The target is an aminotransferase class I/class II large domain-containing protein from a Verrucomicrobiota bacterium.

Target sequence: MRNLPFYRANFKEIIRLREQVASALASVGFVVLPSQTNFLLVKPPRLVARTWQRKLREHNVLVRWFSDSRVKDYLRITIGSEKEMGALMRTVKAILKR

Starting antibody Fv, with its heavy chain (HC) and light chain (LC) each numbered sequentially: VH: QVQLQESGPGLVAPSQSLSITCTVSGFSLTSYSVNWVRQPPGKGLEWLGMIREDGSTNYNSALKSRLSISKDNSKSQVFLKMNSLHTDDTARYYCARFDYNSGYYWGQGTTLTVSS VL: DIVLTQSPASLSASVGETVTITCRASGNVWELLAWYQQKQGKSPQLLVYYADNLEDGVPSRFSGSGSGTQYSLKINSLQPEDFGSYYCQHYDSKSATFGGGTKLEIK

All structures and effects on binding here are a model's predictions, and none has been measured.

The first mutant, LC D52Y in CDR-L2, is about as likely to bind as the starting design, by the model. The aspartate forms a salt bridge with target K93, whereas the uncharged tyrosine finds no steady partner. That bridge appears dispensable here, and the starting design remains the baseline.

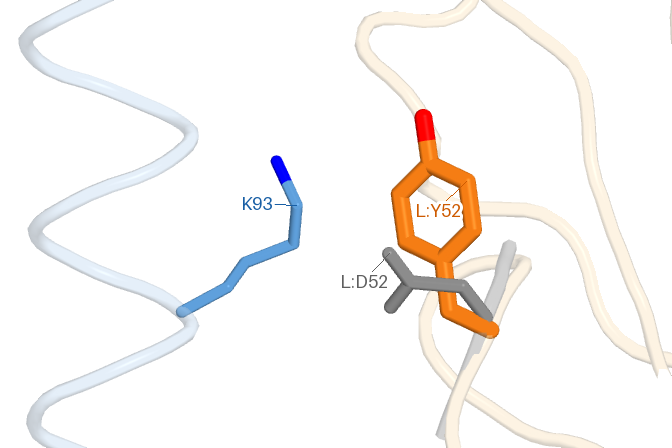
LC D52Y beside target K93, with the old side chain gray, the new one orange and the target's residues blue. Here and below, any dashes link polar atoms that lie close in one sampled model; the text counts only contacts that most of the models share.

Pairing HC N101F in CDR-H3 with LC Y50W in CDR-L2 leaves the predicted chance of binding much the same. The phenylalanine turns glancing contacts with target R46 and L96 into packing. The tryptophan keeps the tyrosine's contacts with target V28 and K93 and also reaches L96, but HC Y100 loses target G29. The baseline stays.

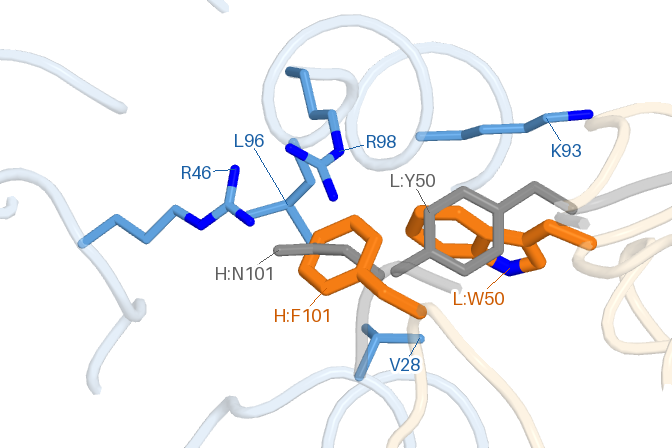
LC Y50W and HC N101F with target V28, R46, K93, L96 and R98.

LC D92E, in CDR-L3, makes binding neither more nor less likely in the model. Glutamate carries the same charge on a longer side chain, yet like aspartate it only grazes target S23 and S27. It is not kept.

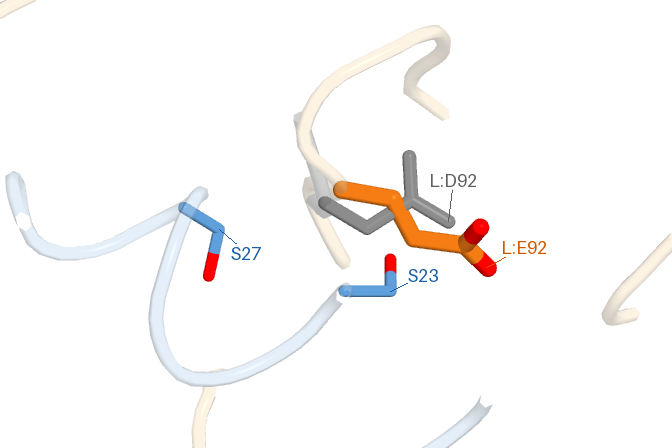
LC D92E near target S23 and S27.

With LC W30H in CDR-L1, the model finds binding far less likely. The tryptophan lies across two helical stretches of the target, touching L17, Q20 and A24 on one and M85, G86 and M89 on the other. The mutant cannot be placed with confidence, so its contacts are unknown. Presumably the smaller, more polar histidine covers this largely nonpolar patch poorly.

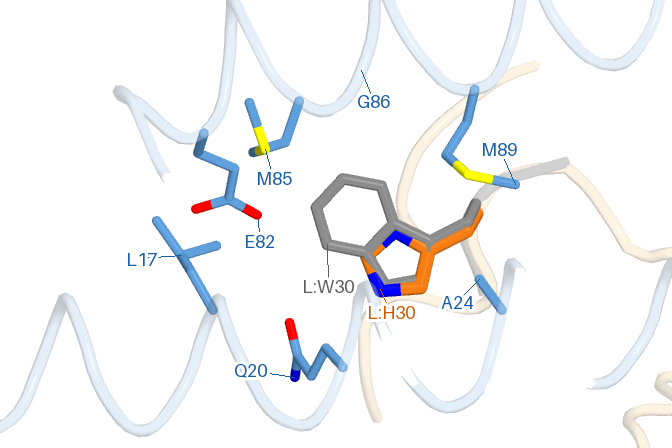
LC W30H, laid onto the baseline's pose, among target L17, Q20, A24, E82, M85, G86 and M89.

A mutant combining HC F98Y, LC V29A and LC W30F is predicted to be roughly as likely to bind as the baseline. LC F30 covers most of the tryptophan's patch, trading target A24 for V21, while LC 29 makes no steady contact before or after. In CDR-H3, HC Y98 adds a hydrogen bond to the backbone of target S27. Gains and losses could be cancelling, and none of these mutations is adopted here.

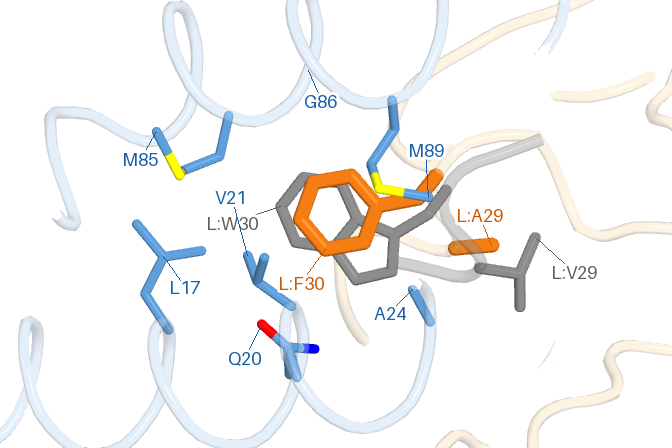
LC W30F and LC V29A with target L17, Q20, V21, A24, M85, G86 and M89.

Together, HC Y105D, LC Y50W and LC D92N make binding more likely, by the model. LC W50 again extends to target L96. HC 105 has no steady contact in either form, and LC 92 still just brushes target S23 and S27. Elsewhere, hydrogen bonds appear from HC N101 to target R46 and from LC W30 to target Q20, while LC S93 leaves target A26. No single mutation can take the credit, especially as the earlier pair containing LC Y50W brings no gain. All three enter the baseline.

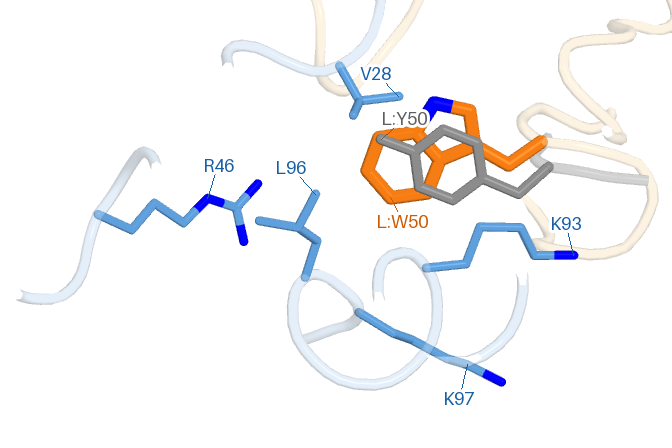
LC Y50W with target V28, R46, K93, L96 and K97.

HC Y100L, in CDR-H3, hardly shifts the modelled likelihood of binding. Leucine still rests against target S27 and V28, though it gives up G29, and HC N101 loses its bond to target R46. An aromatic ring seems unnecessary here, but the baseline retains tyrosine.

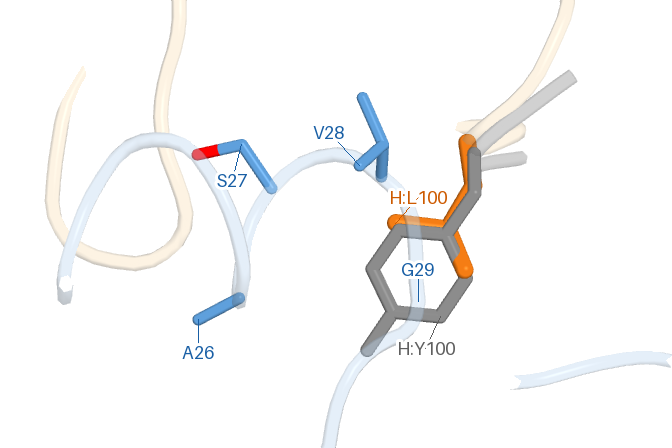
HC Y100L beside target A26, S27, V28 and G29.

The model rates HC F98Y with LC L32R as far less likely to bind. HC Y98 bonds to the target S27 backbone as before. In CDR-L1, the leucine's contact with target A24 gives way to an arginine that bonds to S27 and lies against V28, while LC W30 and LC S93 lose hydrogen bonds. Since HC F98Y is tolerated in an earlier mutant, suspicion falls on placing a long, charged side chain at a compact nonpolar site.

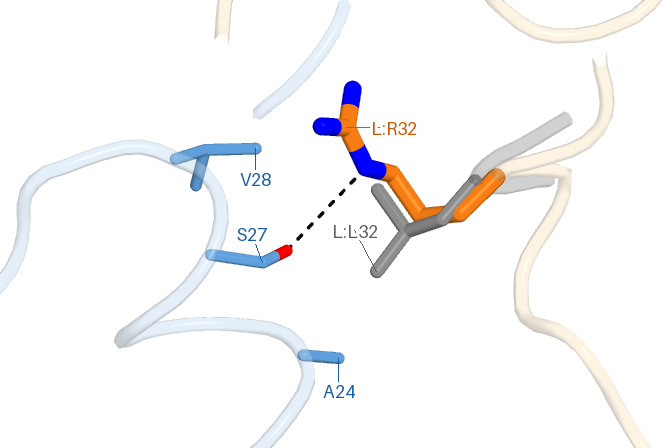
LC L32R with target A24, S27 and V28.

When HC F98Y comes with HC Y104F, the mutant is more likely to bind, by the model. HC F98 only skims target S27, but the tyrosine packs against it and, with its added hydroxyl, can bond to its backbone. HC 104 has no steady contact either way. LC S93 regains target A26, while the hydrogen bonds to target R46 and Q20 lapse. The S27 bond is a plausible contributor, though its effect is not isolated. Both mutations join the baseline.

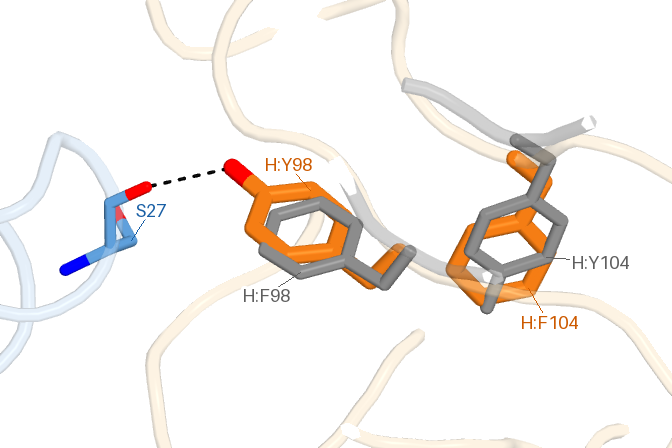
HC F98Y and HC Y104F with target S27.

LC L32H alone makes predicted binding far less likely. The packing against target A24 disappears, and histidine makes only faint contact with target S27 and V28. As with arginine, the result suggests that a polar side chain cannot replace leucine's fit against the alanine methyl group.

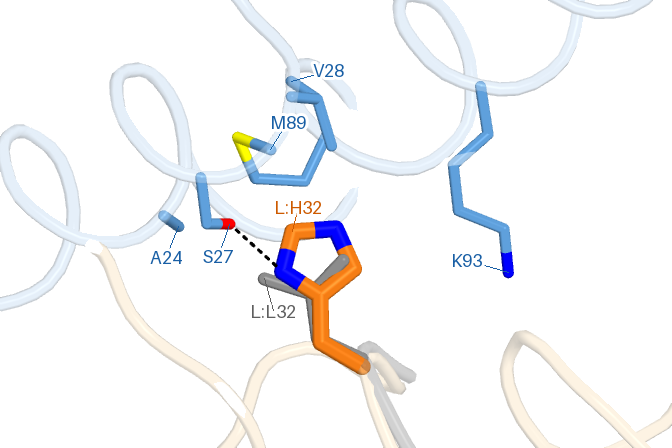
LC L32H among target A24, S27, V28, M89 and K93.

Combining the reversions HC Y98F and LC W50Y with LC W30F gives a mutant far less likely to bind in the model. HC 98 loses its hydrogen bond to target S27, LC 50 no longer reaches target L96, and LC 30 lets go of target L17, A24, E82 and K93. Each side chain shrinks, so the losses may add up. LC W30F is tolerated earlier alongside HC Y98, which suggests that any cost it carries depends on its company.

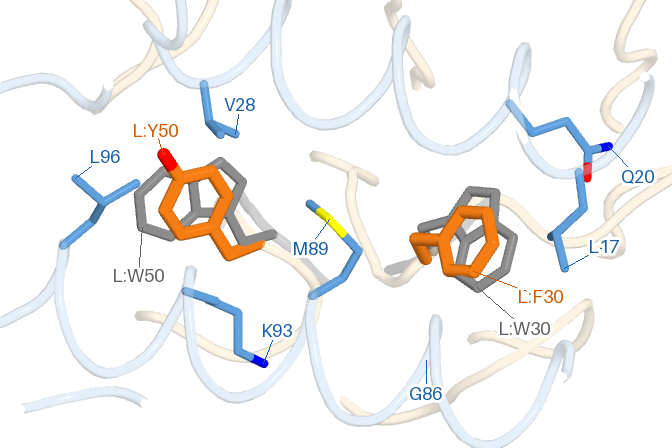
LC W30F and LC W50Y with target L17, Q20, V28, G86, M89, K93 and L96.

LC E31Y, in CDR-L1, is more likely to bind than the baseline, the model predicts. Glutamate offers a salt bridge to target K93, whereas tyrosine lies along the helix against target M89, R90 and K93. Arginine and lysine have nonpolar stems below their charged tips, and a ring covering these and the methionine seems to be worth more than the charge pair. HC N101 also gains a bond to the target L96 backbone, and LC W50 shifts from target L96 to M89. This mutation is carried forward.

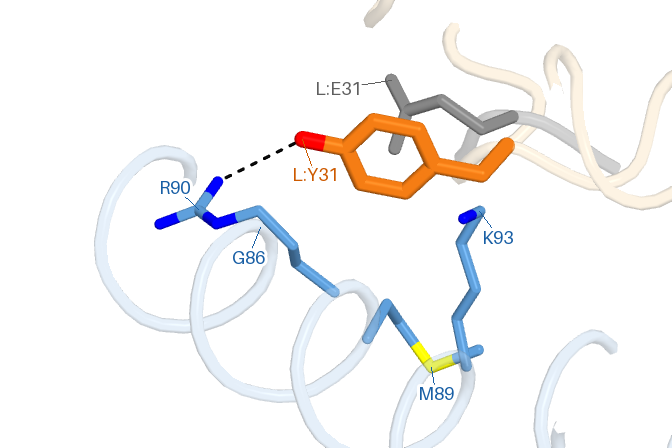
LC E31Y beside target G86, M89, R90 and K93.

With LC Y31E, LC W50Y and LC S93A, binding becomes far less likely, by the model. The glutamate forms salt bridges with target R90 and K93, but both LC 31 and LC 50 lose target M89. In CDR-L3, alanine keeps the contact with target A26 but lacks the hydroxyl to bond with S23. CDR-H3 also loses contacts with target L96 and R98. The salt bridges apparently cannot make up for these combined losses.

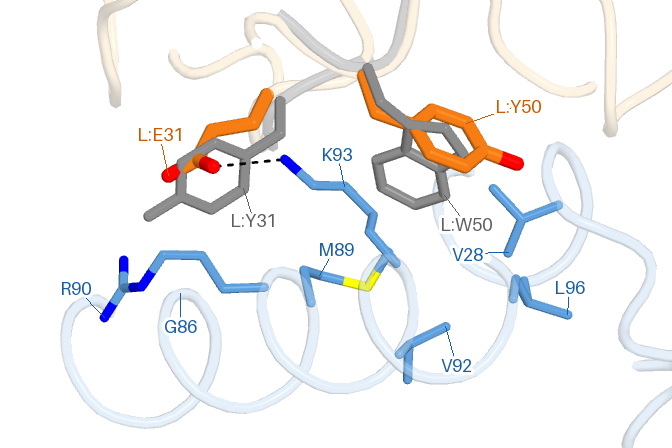
LC W50Y and LC Y31E with target V28, G86, M89, R90, V92, K93 and L96.

The mutant carrying LC N28P, LC L32F and LC N92I is predicted to be far less likely to bind. Proline removes the hydrogen bond from CDR-L1 to target E82. The phenylalanine keeps target A24 and adds V28 and M89, and the isoleucine engages target S23 and A24, yet HC Y98 and HC N101 lose their hydrogen bonds. Extra bulk may displace CDR-H3, although the proline could also be responsible.

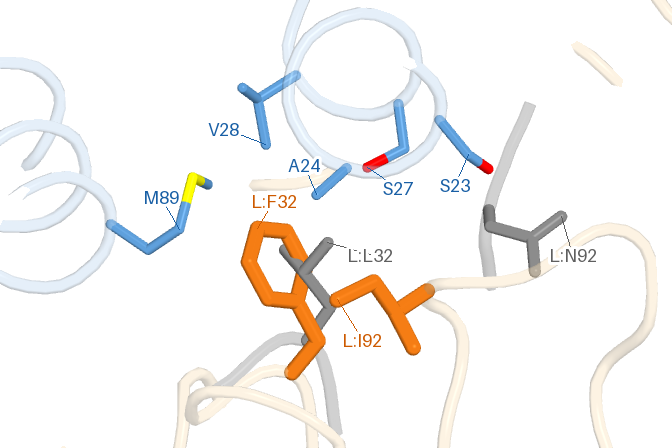
LC L32F and LC N92I with target S23, A24, S27, V28 and M89.

LC N28K plus LC W50E leaves the antibody far less likely to bind, according to the model. Lysine replaces the hydrogen bond to target E82 with a salt bridge. Glutamate still touches target K93 but abandons V28 and M89, and CDR-H3 loses contacts with target L96 and R98. Removing the broad ring from a hydrophobic surface is the likelier cause, though neither mutation is tested alone.

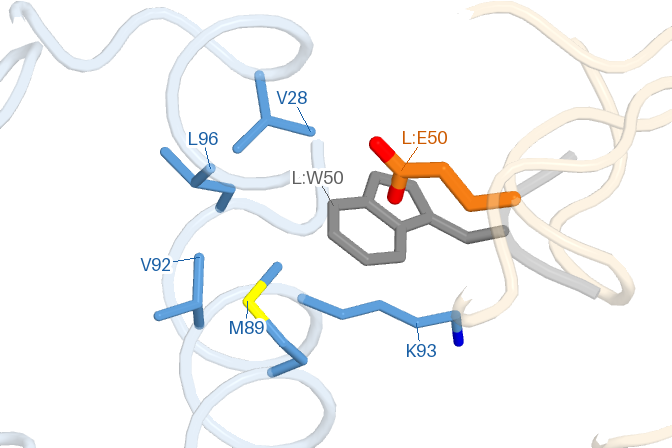
LC W50E among target V28, M89, V92, K93 and L96.

For HC Y100W, LC Y49L and LC N92W together, the model judges binding far less likely. HC W100 adds target G29 to its contacts with V28 and L96, and LC W92 settles against target Q20 and S23. However, the framework residue LC 49 loses both its hydrogen bond and its packing with target R98, and HC N101 loses its hold on target L96 and R98. The added aromatic surface does not seem to repay what is lost at the target's C-terminal end.

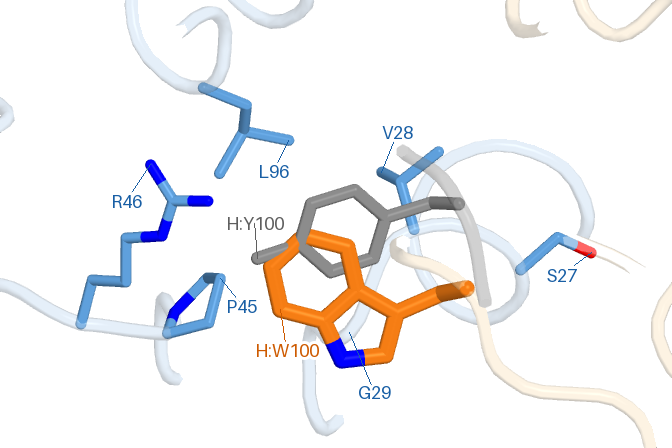
HC Y100W with target S27, V28, G29, P45, R46 and L96.

The best design overall is the baseline reached with LC E31Y. It carries HC F98Y, Y104F and Y105D together with LC E31Y, Y50W and D92N. By the model, it is far more likely to bind than the start, and its interface is predicted with confidence.

Final sequence: VH: QVQLQESGPGLVAPSQSLSITCTVSGFSLTSYSVNWVRQPPGKGLEWLGMIREDGSTNYNSALKSRLSISKDNSKSQVFLKMNSLHTDDTARYYCARYDYNSGFDWGQGTTLTVSS VL: DIVLTQSPASLSASVGETVTITCRASGNVWYLLAWYQQKQGKSPQLLVYWADNLEDGVPSRFSGSGSGTQYSLKINSLQPEDFGSYYCQHYNSKSATFGGGTKLEIK

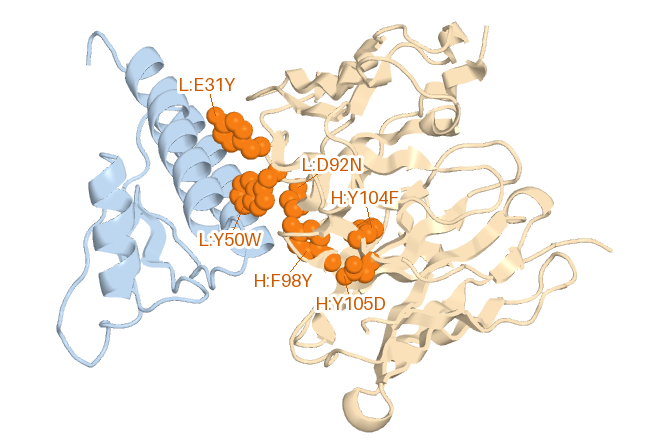
The whole final complex, with the target pale blue, the binder pale orange and the side chains that differ from the start as orange spheres.

Against this target, the predictions favor aromatic cover of the helices. That means tryptophan at LC 30 across the patch around target L17, A24, M85 and M89, tyrosine at LC 31 along target M89, R90 and K93, and tryptophan at LC 50 over target V28, M89 and K93. Beside these rings, they favor a compact, nonpolar leucine at LC 32 against target A24. Single mutations support the choices at LC 30, 31 and 32, while the case for LC 50 rests on combinations.

Around this core, the favored design keeps hydrogen bonds from HC Y98 to target S27, LC N28 to target E82, LC S93 to target S23, HC N101 to target L96 and R98, and LC Y49 to target R98, though their separate worth is untested. LC 52, LC 92 and HC 100 each tolerate the single mutation tried there. The predictions argue against histidine at LC 30, polar residues at LC 32 and trading the ring at LC 31 for glutamate. More tentatively, they also disfavor glutamate at LC 50 and added bulk that comes at the expense of the surrounding hydrogen bonds.